# Tuning a nanobody against a phage tail assembly chaperone-like protein

The target is a phage tail assembly chaperone-like domain-containing protein from an unclassified Pseudomonas.

Target sequence, possibly a single domain: MPALVDVADQDDERAADEERYWRDTEIESIKWLRERHRDETEQAQKNTLTVDQYKELLAYIQTLRDWPQLEGFPGAEHRPVAPPWIAEHIRSGH

Starting nanobody, numbered sequentially along the chain: QVQLQESGGGLVQPGGSLRLSCAASGSIDDNTLMGWYRQDPGKGRELVALILGDGSAWYAGSVKGRFTISRDNAKNTVYLEMSSLKPEDTAVYYCNATDLDPEPGEERFWGQGTQVTVSS

This is the structural model for those sequences.
Amino acid sequence: MPALVDVADQDDERAADEERYWRDTEIESIKWLRERHRDETEQAQKNTLTVDQYKELLAYIQTLRDWPQLEGFPGAEHRPVAPPWIAEHIRSGH
Amino acid sequence: QVQLQESGGGLVQPGGSLRLSCAASGSIDDNTLMGWYRQDPGKGRELVALILGDGSAWYAGSVKGRFTISRDNAKNTVYLEMSSLKPEDTAVYYCNATDLDPEPGEERFWGQGTQVTVSS
Repeated sequence: MPALVDVADQDDERAADEERYWRDTEIESIKWLRERHRDETEQAQKNTLTVDQYKELLAYIQTLRDWPQLEGFPGAEHRPVAPPWIAEHIRSGH
Repeated sequence: QVQLQESGGGLVQPGGSLRLSCAASGSIDDNTLMGWYRQDPGKGRELVALILGDGSAWYAGSVKGRFTISRDNAKNTVYLEMSSLKPEDTAVYYCNATDLDPEPGEERFWGQGTQVTVSS
């Protein structure tokens, strides 16, 4: 195998590893929203997220799980886009 | 272990309708999220619709108002009703179940899917 091909493969592997790490970190940062919603439901309390927000959260998490298989991977400019309201809730929930 | 089989694809004219089926060979947990995805050759997959444990649904913006996901628990089957089909809906369609907490680095297994072709 040519050495130039090996160098190009190493750069691709590094980008893919970075994007998987970003994806894992992103999921970890928002999972508490899903867990809070489930806890509120189990305790018969009013949910903090609306039904539509909860649906958007689950779709976003699923899209993040699949990021390595989505179009544009591992290009950071093609990352799944969070629902706009998530950033506000992340700051508020801590 | 549950195996999922897609069917119901075909060739249809723009504006037409199709119903896709996703049959499970084993029991599906009521809390399992089920989804439909689609993919053009050489491109990545797109999540099209999810059905939640309470039966409510989410849709991608590109199909909202035209597609309906549903589940028949008695038949262990998930459906995608597609109407007002457009040429850009042409793709292989896949169903899959969502594990809530997969092992790190685990990638999902995908079946062969069912081809939908919207052509004049």

Every structure and outcome here is computed, and none has been measured.

## 1. Trp58→His

Could Trp58→His strengthen the binder's predicted hold on the target? No, it likely weakens it, and the starting design remains the running best.

In the binder's CDR2, Trp58 rests against the target's Lys55 and Ala59. Histidine has a smaller, more polar ring that may cover this helical patch less well, though the mutant cannot be placed reliably enough to tell.

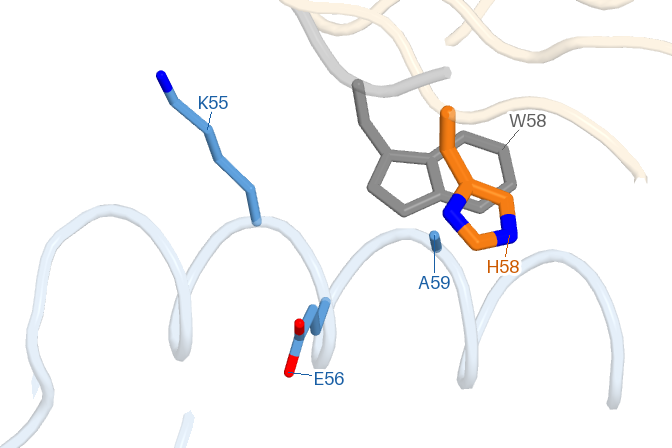
Trp58→His beside the target's Lys55, Glu56 and Ala59, with the old side chain gray, the new one orange and target residues blue. Each close-up shows one of several predicted models, with close polar atoms joined by dashes; a bond that most other predictions lack is treated as absent in the text.

## 2. Leu50→Lys

Does Leu50→Lys compromise recognition of the target? Yes, predicted recognition suffers, and the mutation is dropped.

Leu50, also in CDR2, lies against the target's Ala59 and Gln62. With lysine, the binder's position becomes uncertain. Burying a charge is costly, and neither of those target residues offers an opposite charge in return.

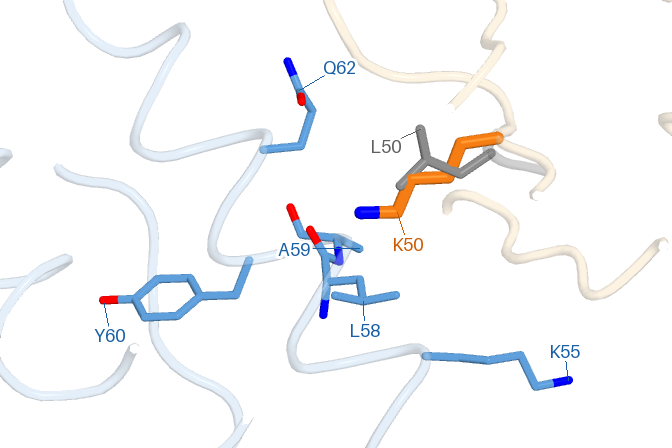
Leu50→Lys, with the mutant laid onto the earlier design's pose, near the target's Lys55, Leu58, Ala59, Tyr60 and Gln62.

## 3. Trp58→Asn

Before Trp58→Asn goes on the order sheet, is it expected to hurt binding? Yes, modelled binding declines, so tryptophan stays.

Asparagine replaces the broad ring over the target's Lys55 and Ala59 with a short polar amide, and no dependable arrangement emerges. Together with the histidine result, this suggests that the patch needs a large nonpolar surface.

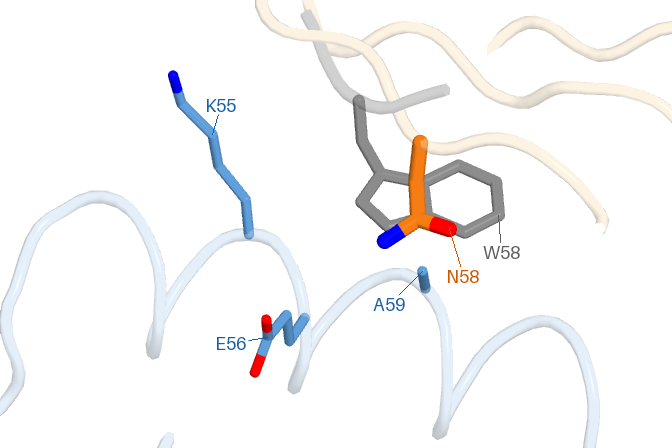
Trp58→Asn with the target's Lys55, Glu56 and Ala59.

## 4. Thr98→Lys

Is complex formation predicted to be favored or disfavored by Thr98→Lys? Neither: the mutant fares about the same, and the running best is unchanged.

Thr98 in the binder's CDR3 touches and hydrogen-bonds to the target's Gln62. The lysine mutant has no trustworthy placement, so the contacts cannot explain the tie or show that a long, charged side chain fits here.

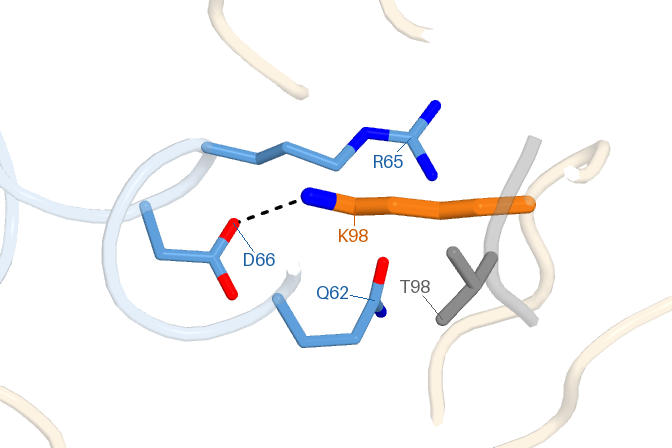
Thr98→Lys with the target's Gln62, Arg65 and Asp66.

## 5. Leu50→Phe

How does Leu50→Phe affect computed affinity? It increases, and this mutant becomes the running best.

Leucine meets the target's Ala59 and Gln62, whereas phenylalanine spreads over Lys55, Leu58 and Ala59. A flat hydrophobic ring plausibly suits the target's leucine, alanine and the carbon stem of its lysine. The gain comes despite losses elsewhere: the binder's Lys43, Arg45 and Glu107 let go of the target's Glu71, Gln69 and Arg20, respectively.

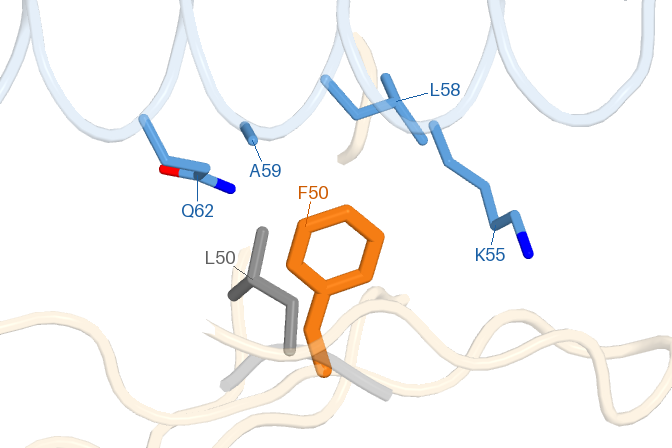
Leu50→Phe with the target's Lys55, Leu58, Ala59 and Gln62.

## 6. Pro104→Ile

Could Pro104→Ile boost predicted binding? Yes, by a large margin, and it joins Phe50 in the running best.

Neither residue at this CDR3 position makes lasting contact with the target, but the neighbors rearrange. The binder's Pro102 settles against the target's Glu35, and its Glu106 forms salt bridges with the target's Arg34 and Arg65. Meanwhile, the binder's Leu100 loses a backbone hydrogen bond to the target's Arg34, and its Asp101 loses a salt bridge to Arg38. Proline restricts the backbone, so replacing it may let the loop take a more suitable shape.

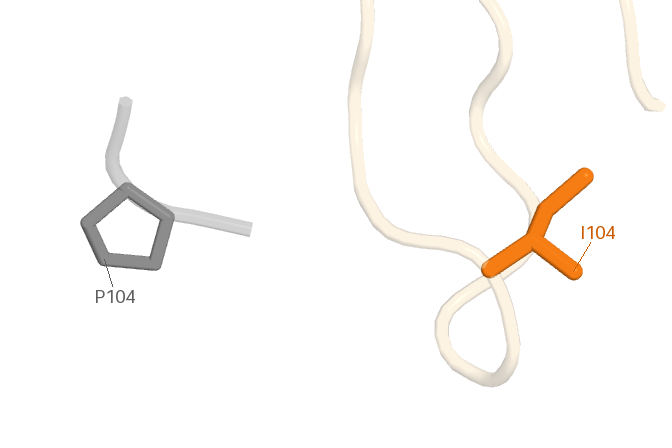
Pro104→Ile, with the old binder laid onto the new pose and no target residue near enough to draw.

## 7. Phe50→Trp

Does Phe50→Trp compromise recognition? Yes, severely in the prediction, so phenylalanine is kept.

The binder's Phe50 already covers the target's Lys55, Leu58 and Ala59. With tryptophan, the complex has no reliable arrangement. The double ring is probably too bulky for the space against this helix.

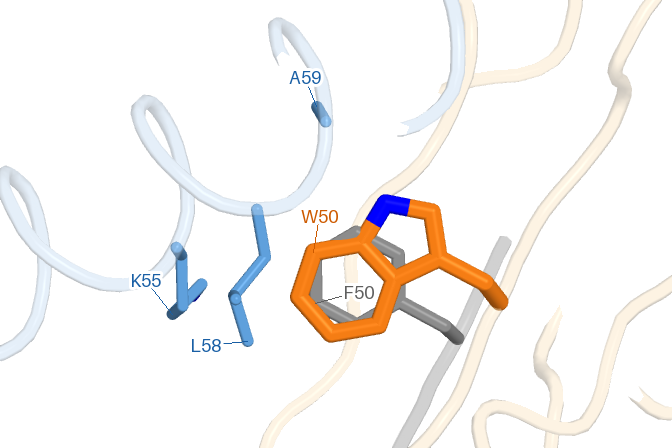
Phe50→Trp with the target's Lys55, Leu58 and Ala59.

## 8. Trp58→His

Before ordering Trp58→His, now alongside Phe50 and Ile104, should we expect it to hurt binding? Yes, predicted binding falls sharply, and the mutation is set aside.

This time the contacts can be read. Histidine still touches the target's Ala59 but no longer rests on Lys55. The binder's Arg45 regains a backbone hydrogen bond with the target's Gln69, which is not enough to compensate. Tryptophan's reach across to the lysine appears to matter.

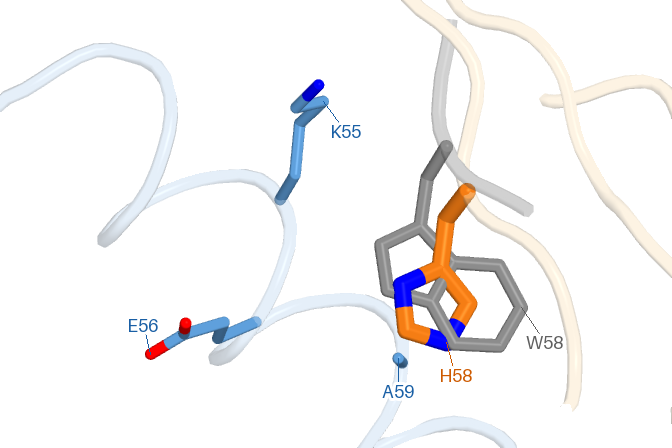
Trp58→His with the target's Lys55, Glu56 and Ala59.

## 9. Asn96→Gly

Does Asn96→Gly favor or disfavor the modelled complex? It disfavors it, and asparagine stays.

Asn96, at the base of the binder's CDR3, only grazes the target's Gln62, and glycine makes no lasting contact. The binder's Thr98 stops packing against that glutamine, while its Arg108 gains a hydrogen bond to it. Asparagine may help organize the loop around this target residue.

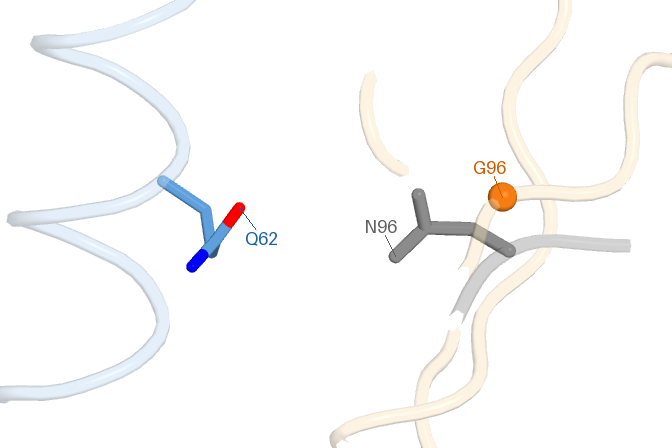
Asn96→Gly with the target's Gln62.

## 10. Thr98→Ser

What does Thr98→Ser do to predicted affinity? It raises it, and Ser98 joins Phe50 and Ile104 in the running best.

Serine keeps the hydrogen bond to the target's Gln62 but, lacking threonine's methyl group, no longer packs against it. The binder's framework Arg45 now lies against the target's Asp66 and Gln69 and forms a backbone hydrogen bond with the latter, while the binder's Glu106 loses its salt bridge to the target's Arg65. The smaller side chain may let the framework settle closer.

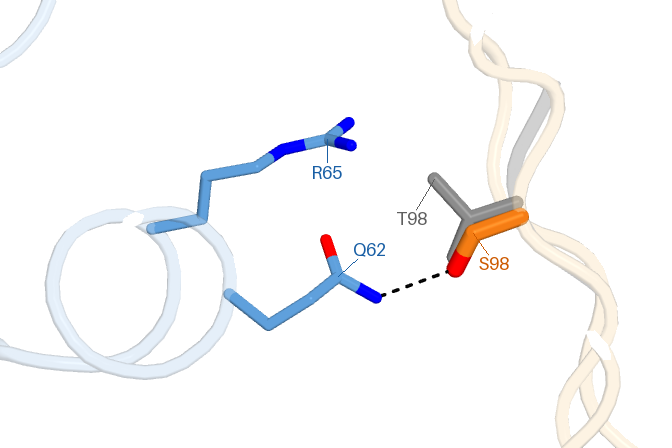
Thr98→Ser with the target's Gln62 and Arg65.

## 11. Phe50→Leu

Could going back with Phe50→Leu improve modelled binding? No, it likely reduces it, so the running best stands.

Leucine returns to the target's Ala59 and Gln62, giving up Lys55 and Leu58. The binder's Leu52 picks up contact with the target's Leu58, but its Leu100 loses a backbone hydrogen bond to the target's Arg38. Phenylalanine's advantage thus persists after the CDR3 mutations, probably through better coverage of the hydrophobic patch.

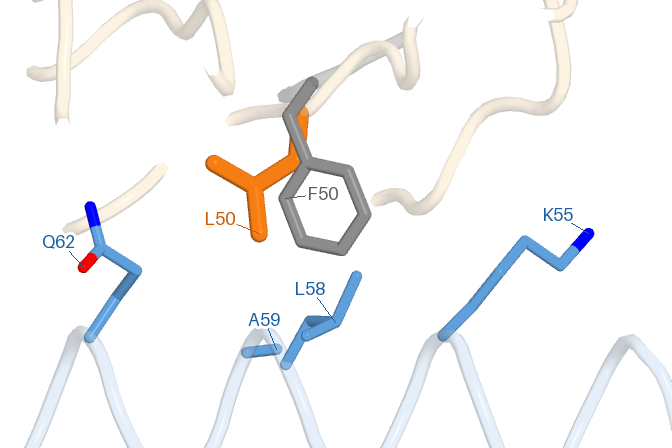
Phe50→Leu with the target's Lys55, Leu58, Ala59 and Gln62.

## 12. Pro102→Met

Does Pro102→Met compromise recognition? Yes, computed recognition worsens, and proline is retained.

The binder's Pro102 sits against the target's Glu35, while methionine goes to Arg65 instead. The surrounding CDR3 shifts: Ile104 reaches the target's Asp24 and Ile27, and Leu100 switches its backbone hydrogen bond from the target's Arg38 to Arg34. In the framework, Tyr37 loses its bond to the target's Gln62, and Arg45 stops packing on Asp66. Unlike the proline at 104, this one seems to hold a useful loop shape.

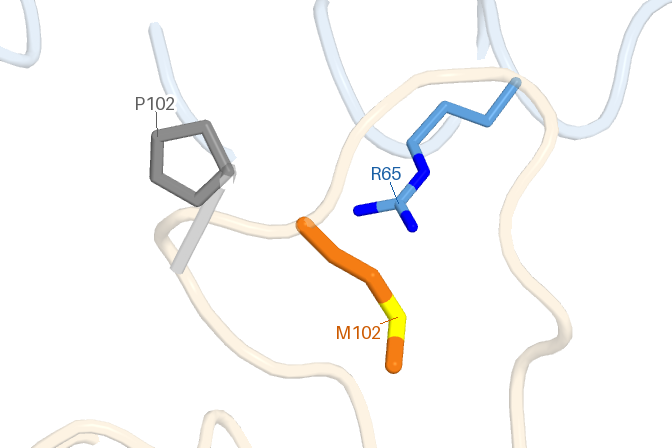
Pro102→Met, with the old binder laid onto the new pose, near the target's Arg65.

## 13. Phe50→Tyr

Before Phe50→Tyr is ordered, is it predicted to hurt binding? Yes, badly, and it is not carried forward.

Tyrosine keeps the ring's contacts with the target's Lys55, Leu58 and Ala59, and adds a hydrogen bond to the Lys55 backbone. However, the binder's Leu33 leaves the target's Gln62, and its Arg45 loses both packing and a salt bridge with the target's Asp66. Accommodating the hydroxyl may nudge the whole binder, costing more than the new bond returns.

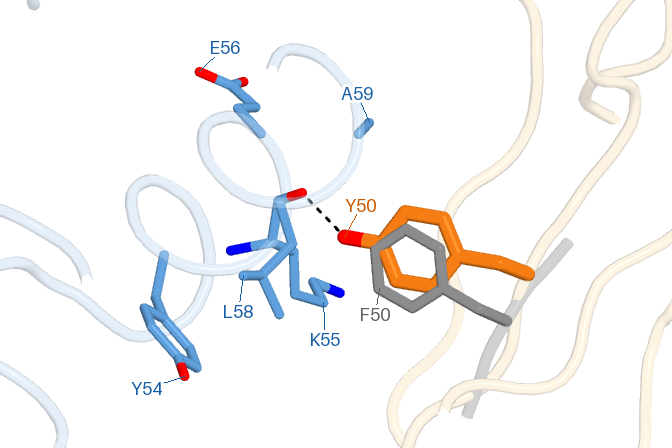
Phe50→Tyr with the target's Tyr54, Lys55, Glu56, Leu58 and Ala59.

## 14. Leu100→Ile

Is complex formation favored or disfavored by Leu100→Ile? It is predicted to be disfavored, so leucine stays.

Leu100 in CDR3 links two target helices, resting on Leu58 while its backbone hydrogen-bonds to Arg38. Isoleucine merely brushes the target's Arg34, Tyr54 and Leu58, and the binder's Arg45 slips from the target's Asp66 and Gln69. The two side chains are the same size, so isoleucine's branching closer to the backbone is the likely problem.

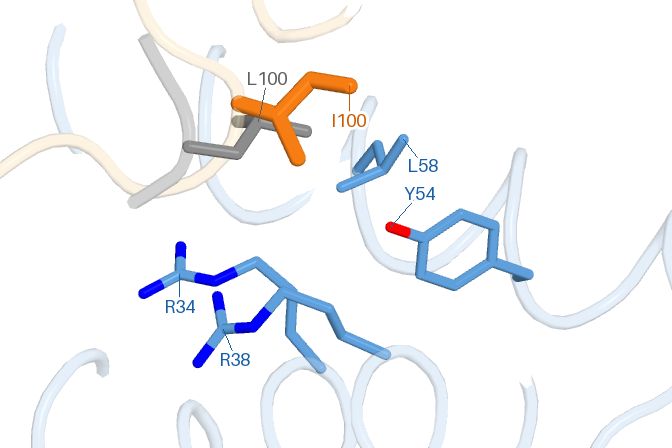
Leu100→Ile with the target's Arg34, Arg38, Tyr54 and Leu58.

## 15. Ala57→Tyr

How does modelled affinity respond to Ala57→Tyr? It drops steeply, and the running best keeps alanine.

This CDR2 position hydrogen-bonds to the target's Lys55 through its backbone, with either residue in place. The added ring finds no target partner. Farther away, the binder's Arg45 loses its salt bridge to the target's Asp66 and its packing there and on Gln69, while the binder's Tyr37 moves against Asp66. The local contacts do not explain so large a drop.

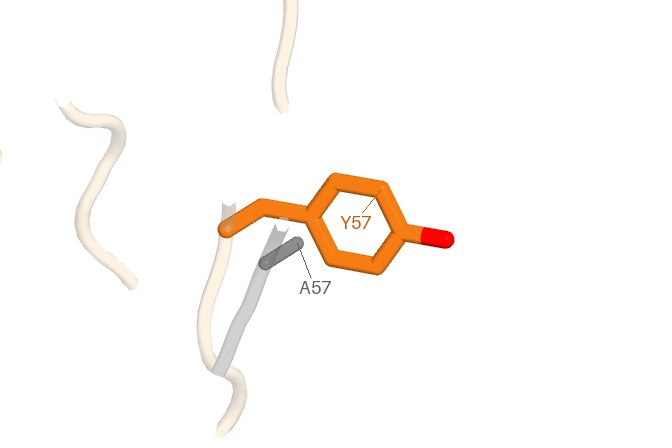
Ala57→Tyr, with no target residue near enough to draw.

## 16. Asn96→Ser

Could Asn96→Ser tighten predicted binding? No, it likely weakens it greatly, and the mutation is dropped.

Serine lacks asparagine's light touch on the target's Gln62. The binder's Tyr37 loses its hydrogen bond to that glutamine, and its Arg45 parts from the target's Asp66. New contacts, including a hydrogen bond from the binder's Ser98 to the target's Arg65, do not make up the difference. As with glycine, a smaller residue seems to support this region less well.

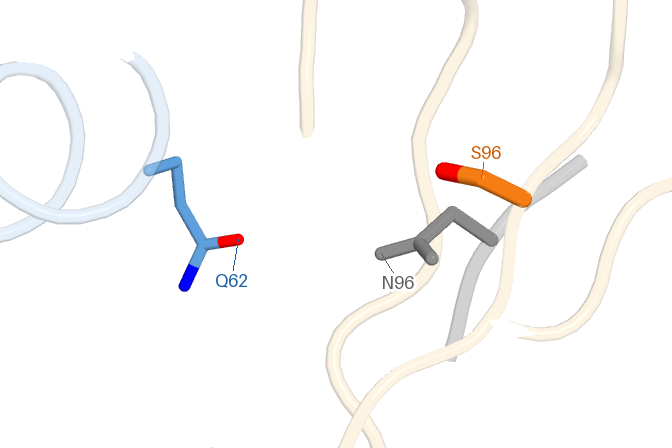
Asn96→Ser with the target's Gln62.

## 17. Arg108→Lys

Does Arg108→Lys compromise recognition? Yes, predicted recognition is much poorer, so arginine remains.

At this CDR3 position, both residues form a salt bridge with the target's Asp66 and lie against its Arg65 despite the like charge. The differences appear elsewhere: the binder's Tyr37 loses its bond to the target's Gln62, and its Arg45 loses hold of Asp66. Arginine's flat, branched tip may support this network in a way that lysine's charge alone cannot.

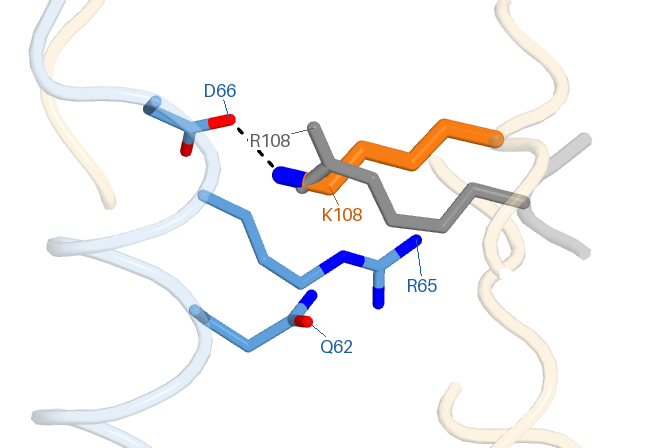
Arg108→Lys with the target's Gln62, Arg65 and Asp66.

## The resulting design

The best design overall is mutant 10, which carries Leu50→Phe/Thr98→Ser/Pro104→Ile. It is predicted to bind far better than the starting nanobody, with a confidently modelled interface.

Its sequence is: QVQLQESGGGLVQPGGSLRLSCAASGSIDDNTLMGWYRQDPGKGRELVAFILGDGSAWYAGSVKGRFTISRDNAKNTVYLEMSSLKPEDTAVYYCNASDLDPEIGEERFWGQGTQVTVSS

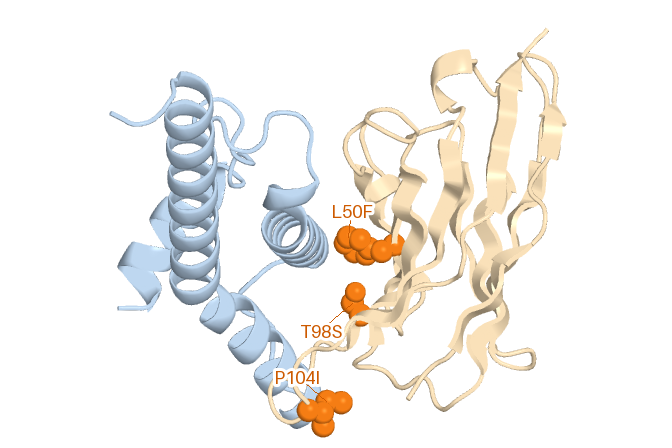
The whole final complex, with the target pale blue, the binder pale orange and the side chains that differ from the start as orange spheres.

## What this target wants from a binder

The predictions favor nonpolar cover over the target's Tyr54, Lys55, Leu58 and Ala59, supplied by the binder's Leu47, Phe50, Leu52, Trp58 and Leu100. Shape matters here. At binder position 50, phenylalanine outperforms leucine, while a charge, an added hydroxyl or a larger ring does poorly. Position 58 prefers tryptophan to smaller polar residues, and position 100 prefers leucine to isoleucine.

Around the target's Gln62, they favor hydrogen bonds from the binder's Tyr37 and a small Ser98, with Asn96 kept alongside. The charged sites take complementary partners: the binder's Arg45 and Arg108 for the target's Asp66, and its Asp101 and Glu106 for the target's Arg38 and Arg34. In CDR3, the preferred pairing is proline at 102 with isoleucine at 104, whose benefit seems indirect.

The predictions argue against shrinking the binder's Asn96, putting tyrosine at 57 or swapping Arg108 for lysine. Several weaker mutants loosen the binder's Arg45 from the target's Asp66, so judge each mutation by the whole modelled interface, including contacts far from the changed residue.